User: What surface does this antibody Fv cover on its target, an (S)-ureidoglycine aminohydrolase cupin domain-containing protein?

Target: MMQKKKPTEEEITSTESWGTWSKEPSEFPWSYSEKETCLILEGEATVTAPDGQTISFEAGDLVTFEAGLECTWKIGKTIRKRYKFG

Starting design: VH: QVQLQQSGPRLVRPSQTLSLTCAISGDSISNVDVAWSWIRQSPSRGLEWLGRTYKLTSLKNDYAVSVKSRITVNPDTSRNQFTLQLNSVTPEDTALYYCARGLHEHPGGGGGAFDYWGQGTLVTVSS VL: QSALTQPASVSGSPGQSITISCTGTSSNNVKIYSVNWYQQHPDKAPKVLLYENSKRPSGVSSRFSGSKSGNTASLTISGLQAEDQADYHCSSWQSSKGWVFGGGTKLTVL

Here is the predicted structure of the unmutated complex.
Amino acid sequence: MMQKKKPTEEEITSTESWGTWSKEPSEFPWSYSEKETCLILEGEATVTAPDGQTISFEAGDLVTFEAGLECTWKIGKTIRKRYKFG
Amino acid sequence: QVQLQQSGPRLVRPSQTLSLTCAISGDSISNVDVAWSWIRQSPSRGLEWLGRTYKLTSLKNDYAVSVKSRITVNPDTSRNQFTLQLNSVTPEDTALYYCARGLHEHPGGGGGAFDYWGQGTLVTVSS
Amino acid sequence: QSALTQPASVSGSPGQSITISCTGTSSNNVKIYSVNWYQQHPDKAPKVLLYENSKRPSGVSSRFSGSKSGNTASLTISGLQAEDQADYHCSSWQSSKGWVFGGGTKLTVL
């Protein structure tokens, strides 16, 4: 339900019209009602599922969170990302 | 300035449906940065979140487990408002009902504060 | 049996500092991550005082401060004033339940 990859140049370019979001170091619970795809521009975070599975990501990663995922976000360094749902 | 104006009946008989409306000014029901909630307050249970509606690519709803089988929250984009319907009410549903706007801690909903509240509607469920 | 435990009442004199606690209950396995605080005067809707444990919205006095340690969040009111007499509520999002609120704390200013 959580995956990351290094995006191709084409994938990076496709994100230029997406929404943007930033957040300082913090920790919060989250539930995905729709799939989210994120290109991480700055910072780092770790996302943990209730079953203990974790994903850690940083600037340059393309990260996908599937619909139905319940999780906890922990932001270690101020993150900035492009994101889309659906 | 965001304002939430509530309307609806103040007396409802047991087994009937409680219906309230929250009209929004100064913001849009379709604002993707917020969610629109109903919250009630009673002396015995304090503040109690009931449910919300919000927009991602499609409309979404989340409902509290305690009322999930009886509640519907519907947005009305053309009137810039949202409604609460709570079916099969009992005297335990007597409370002061609020609508509220919730900010997102993360895009697409979630755990932010309720920064604007309606004026409150005291609904009595009694025969 | 609230998922978040607050003291039922606290009191203080003008100029003093007081602290109101909000603790996730172990019997419900409630873990708090991000706590919001609301002030509610009689016959008024709640008003957000703090969000994300310690952040103040624009227009909220710096006399209100917040912190979180372990599973307990705290609201501190310094320089207590008569208009601080109100009910105070904490809330936190809980993935299995949605938003949960504490039982509320009545603050009396002597």

Model: It covers strands rich in aromatic residues, plus neighboring loops. Heavy CDR-H2 surrounds target E34, heavy CDR-H3 lies against target W21, W30, Y83 and F85, and the light chain covers target P29. All structures and binding outcomes here are predictions from modeled interfaces, not measurements.

Numbering is sequential along each chain. Binder residues are marked heavy or light, and the rest are the target's. Each candidate is built on and compared with the template, the best design so far.

User: Light W93 in CDR-L3 rests on P29. Is W to F at position 93 an improvement or a regression?

Model: A predicted improvement, so this becomes the template. Light F93 only grazes P29, which suggests that tryptophan's bulk is unnecessary here.

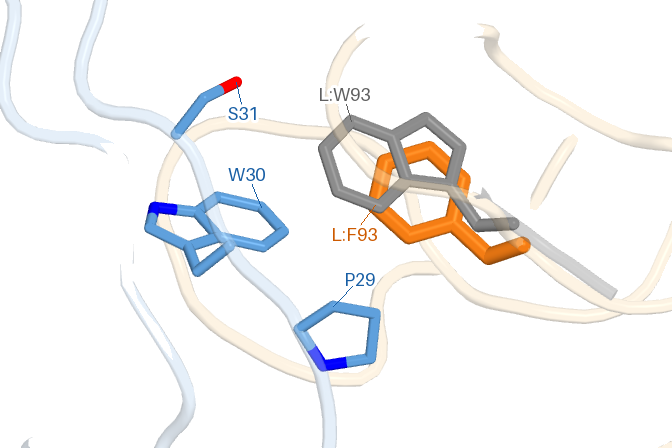
W to F at light position 93, with the old side chain gray, the new one orange, and target P29, W30 and S31 blue. The close-ups each come from a single predicted structure, whose polar contacts are dashed; only those that persist from model to model count as bonds in the text.

User: Heavy H106 nestles among aromatics, including W21 and W30, and hydrogen-bonds to K81. Light Y33 contacts E27, F28, P29 and T72. True or false: H to P at heavy position 106 with Y to M at light position 33 favors binding.

Model: False; the pair is predicted to disfavor it. Light M33 keeps those contacts. Heavy P106 makes a backbone hydrogen bond to W21 and lies against Y83 and F85, losing W30 and K81. Proline may reshape the loop, but neither edit is isolated.

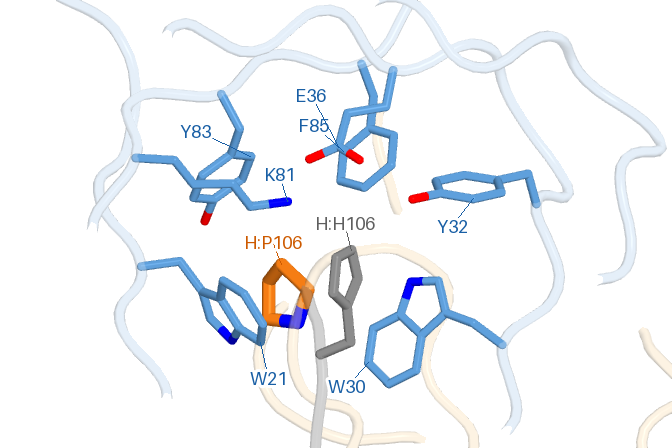
H to P at heavy position 106, with target W21, W30, K81, Y83 and F85.

User: Heavy L56 leans on E34 and F85. Where does L to I at heavy position 56 land, together with Y to R at light position 33, the tyrosine over P29?

Model: Far below the template, as modeled. No reliable pose emerges, so contacts cannot show whether the altered branching, the new charge or both are responsible.

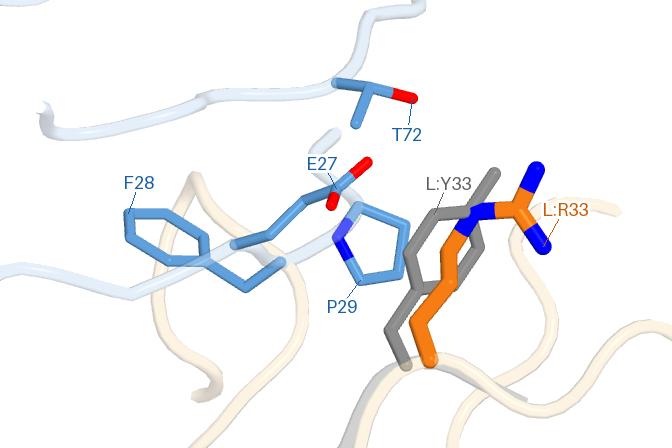
Y to R at light position 33, overlaid on the template's pose, with target E27, F28, P29 and T72.

User: Light Q94 has no stable target contact. How does Q to P at position 94 fare?

Model: About equally in the prediction, so the template stays. Light P94 brushes P29, and light S95 loses a hydrogen bond to E70, apparently at little net cost.

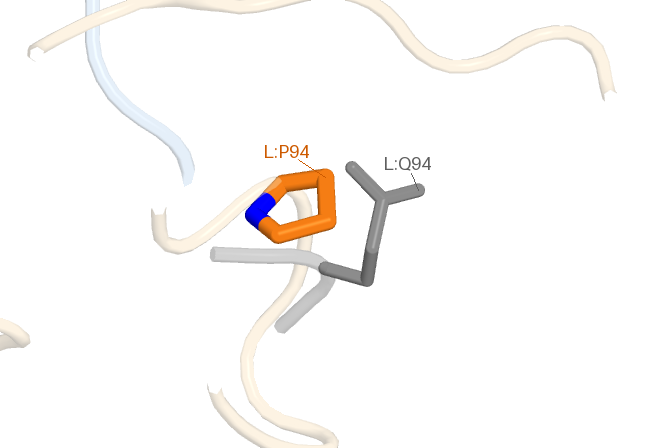
Q to P at light position 94, with no target residue close enough to draw.

User: Heavy T57 touches E34 and F85, with backbone and side-chain hydrogen bonds to E34. Should we expect improvement from T to D at position 57?

Model: No, expect a large decline. The candidate has no dependable pose. A carboxylate probably repels E34 where threonine offers it a hydroxyl.

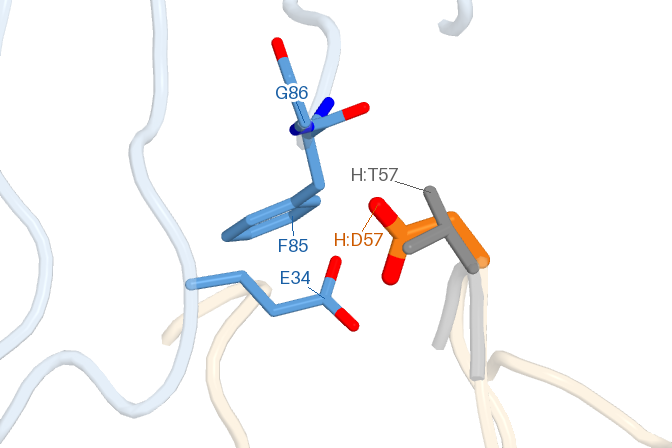
T to D at heavy position 57, overlaid on the template's pose, with target E34, F85 and G86.

User: Heavy V34 makes no lasting contact, while heavy K60 lies against S33 and forms a salt bridge with E34. Does V to A at position 34 plus K to H at position 60 raise, lower or preserve binding?

Model: It raises predicted binding, and both edits enter the template. Heavy H60 still touches S33 and E34, with a hydrogen bond replacing the salt bridge, and heavy A34 stays off the target. Histidine may fit better, or alanine may help the loops settle; their effects cannot be separated.

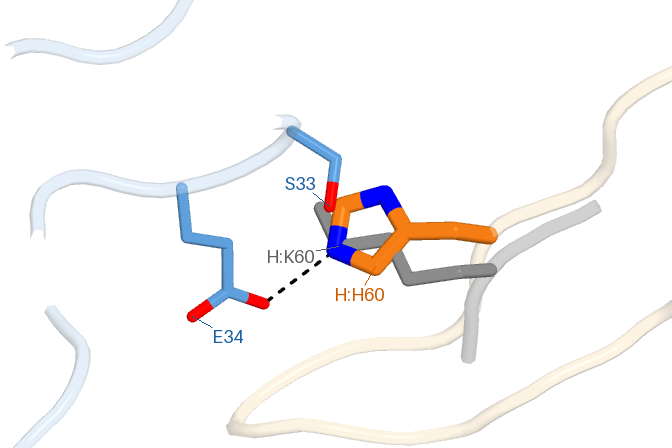
K to H at heavy position 60, with target S33 and E34.

User: Heavy S58 hydrogen-bonds to E34 through backbone and side chain. Is S to F at position 58 an improvement or a regression?

Model: A large predicted regression, with no trustworthy pose. Phenylalanine removes the hydroxyl and likely crowds the space around E34.

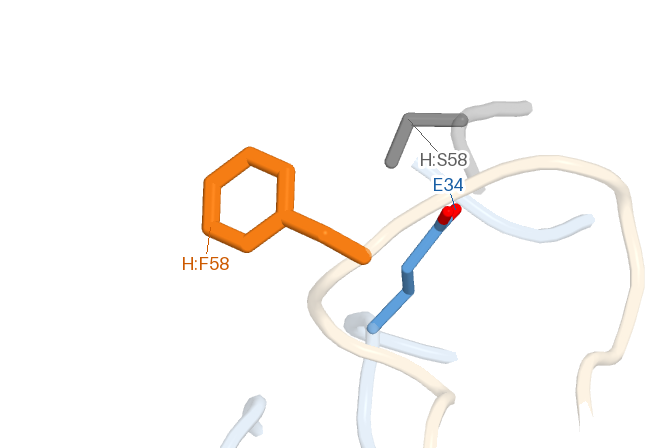
S to F at heavy position 58, overlaid on the template's pose, with target E34.

User: Light W99 has no consistent target contact. True or false: W to Y at position 99 favors binding.

Model: False; predicted binding is essentially unaffected, and the template stands. Light Y99 also stays clear of the target, which probably explains the tolerance.

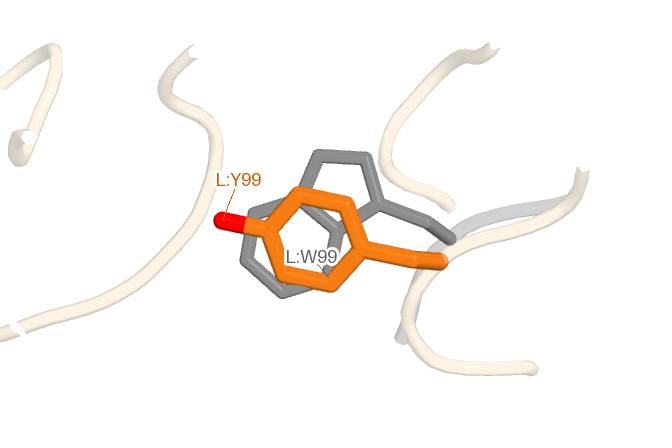
W to Y at light position 99, with no target residue near enough to show.

User: In the current template, light F93 rests against P29. Where does F to I at position 93 land?

Model: On par, as computed, so phenylalanine stays. Light I93 also sits on P29, light K31 gains a salt bridge with E27, and light Y33 trades T72 for F28. A medium-sized hydrophobic side chain seems sufficient, aromatic or not.

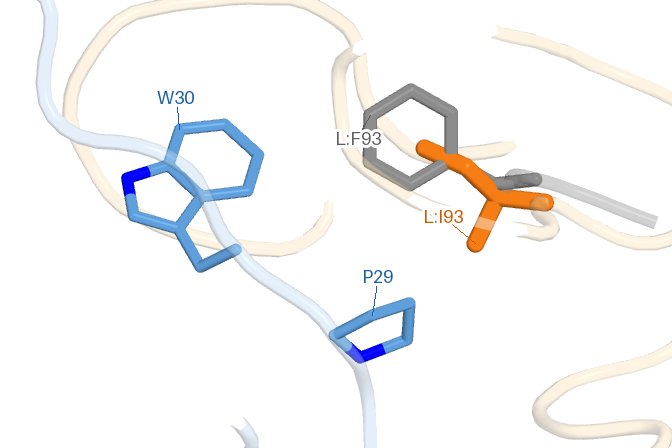
F to I at light position 93, with target P29 and W30.

User: Heavy H106 now contacts W21, W30 and K81, while heavy G110 skims W30. How does H to Q at position 106 with G to K at position 110 fare?

Model: It is predicted to fare worse. Heavy Q106 keeps the K81 hydrogen bond and meets W21, F28, W30 and W73, while heavy K110 finds no steady partner. These contacts do not explain the decline. Losing glycine's flexibility could matter, but the edits come together.

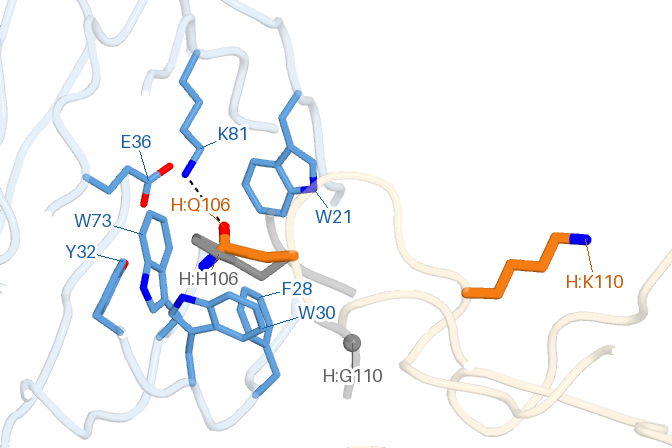
H to Q at heavy position 106 and G to K at heavy position 110, with target W21, F28, W30, W73 and K81.

User: Light Y33 currently lies across E27, P29 and T72. Should Y to Q at position 33 improve the binder?

Model: No, expect a steep decline. Light Q33 retains only P29. This edit comes alone, and it suggests that the patch needs a broad ring, which a narrow polar side chain cannot replace.

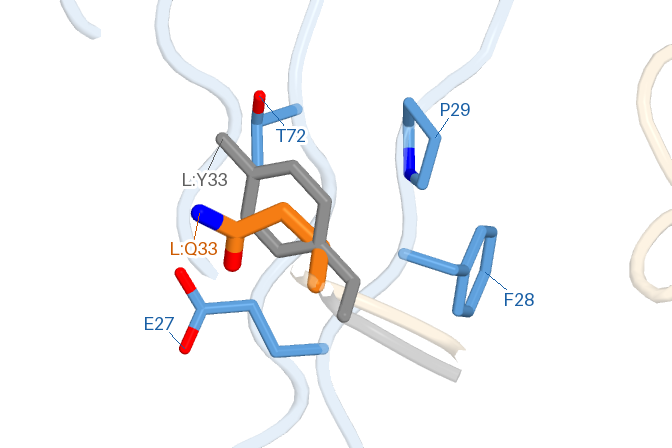
Y to Q at light position 33, with target E27, F28, P29 and T72.

User: Heavy V32 in CDR-H1 has no persistent target contact. Does V to I at position 32 raise, lower or preserve binding?

Model: It raises modeled binding, and the edit joins the template. Heavy I32 makes no steady contact either, although light Y33 regains F28. The extra methyl group may adjust loop packing, but no direct contact accounts for the gain.

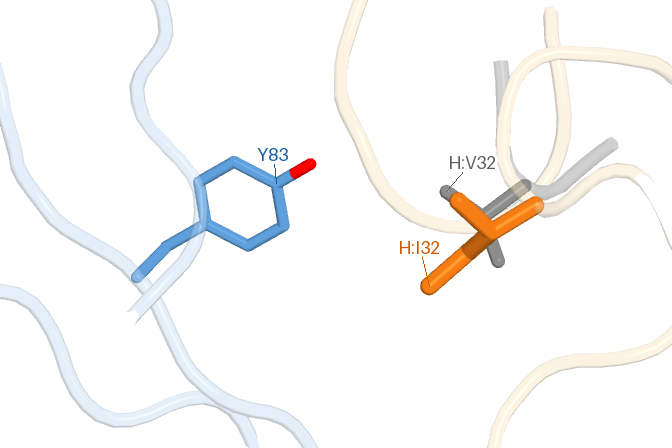
V to I at heavy position 32, with target Y83.

User: Light S96 hydrogen-bonds to E70. Is S to F at position 96 an improvement or a regression?

Model: A predicted regression. Light F96 presses against E70 without that bond, and light S95 loses its own bond to E70. A nonpolar ring is probably a poor substitute for hydroxyls beside a carboxylate.

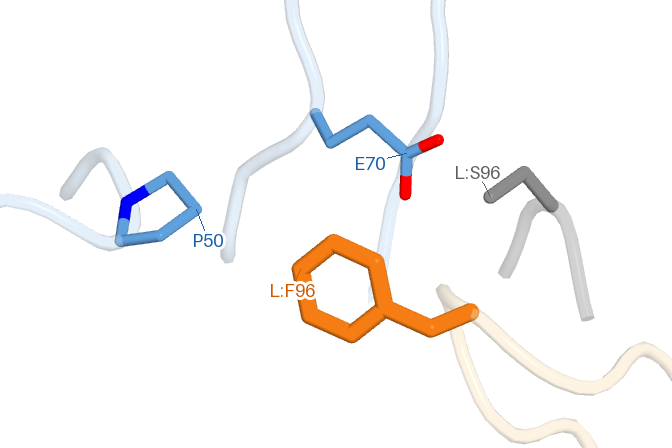
S to F at light position 96, with the template overlaid on the new pose, near target P50 and E70.

User: Heavy G109 just brushes W30. True or false: G to D at position 109 favors binding.

Model: False; it is expected to disfavor binding. Heavy D109 makes fuller contact with W30, but placing a charge against that ring, or restricting the glycine-rich loop, may cost more than the contact returns.

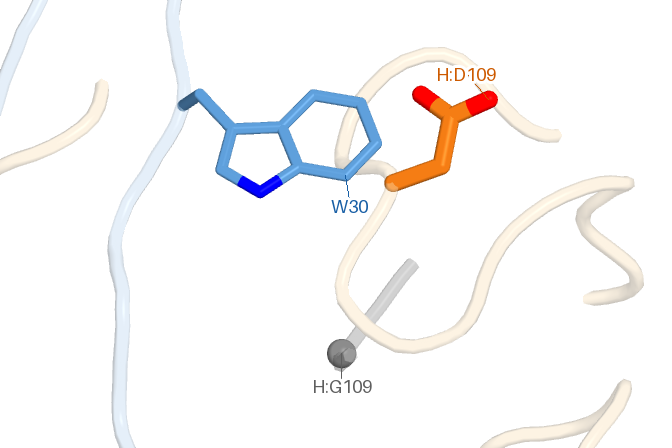
G to D at heavy position 109, with the template overlaid on the new pose, near target W30.

User: Light K31 makes glancing contact with E27. Where does K to R at position 31 land?

Model: Below the template in the prediction. Light R31 keeps the charge but holds no stable contact, and light S95 loses its bond to E70. That bond also disappears in the neutral candidate at light position 94, so the cause is unclear.

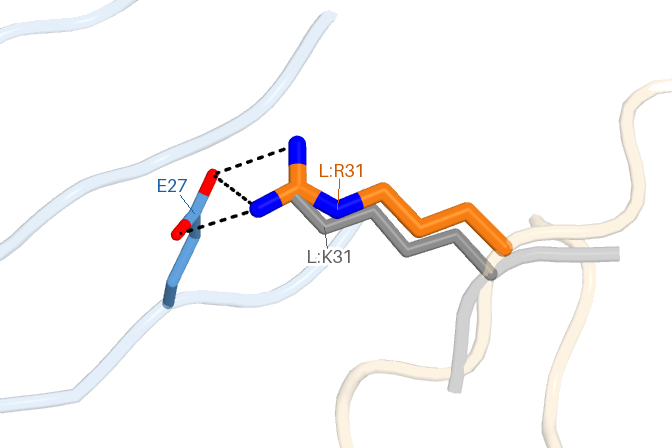
K to R at light position 31, with target E27.

User: Which design is best overall?

Model: The one carrying W to F at light position 93, V to I at heavy position 32, V to A at heavy position 34 and K to H at heavy position 60. It is predicted to bind far better than the start, with moderate confidence in its interface.

Final design: VH: QVQLQQSGPRLVRPSQTLSLTCAISGDSISNIDAAWSWIRQSPSRGLEWLGRTYKLTSLHNDYAVSVKSRITVNPDTSRNQFTLQLNSVTPEDTALYYCARGLHEHPGGGGGAFDYWGQGTLVTVSS VL: QSALTQPASVSGSPGQSITISCTGTSSNNVKIYSVNWYQQHPDKAPKVLLYENSKRPSGVSSRFSGSKSGNTASLTISGLQAEDQADYHCSSFQSSKGWVFGGGTKLTVL

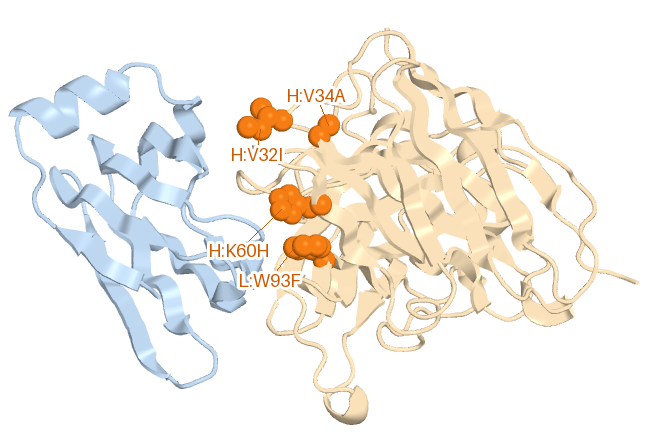
The final complex, with the target pale blue, the binder pale orange and side chains that differ from the start as orange spheres.

User: What does this target want from a binder?

Model: The predictions favor small hydroxyl side chains at its glutamates: heavy T57 and heavy S58 at E34, and light S96 at E70. They also favor the broad ring of light Y33 across E27, F28, P29 and T72, and a medium-sized hydrophobic residue at light position 93. Heavy H106 and heavy P107 cover the aromatic strands in the model, though neither is varied alone. Heavy H60 beside E34 is favored together with heavy A34, and heavy I32 suggests that residues without steady contact can help.

The predictions disfavor negative charge or bulk at the hydroxyl positions around E34, a nonpolar ring against E70, and replacing light Y33 or swapping light K31 for arginine. They also lean against charged replacements for the heavy CDR-H3 glycines near W30.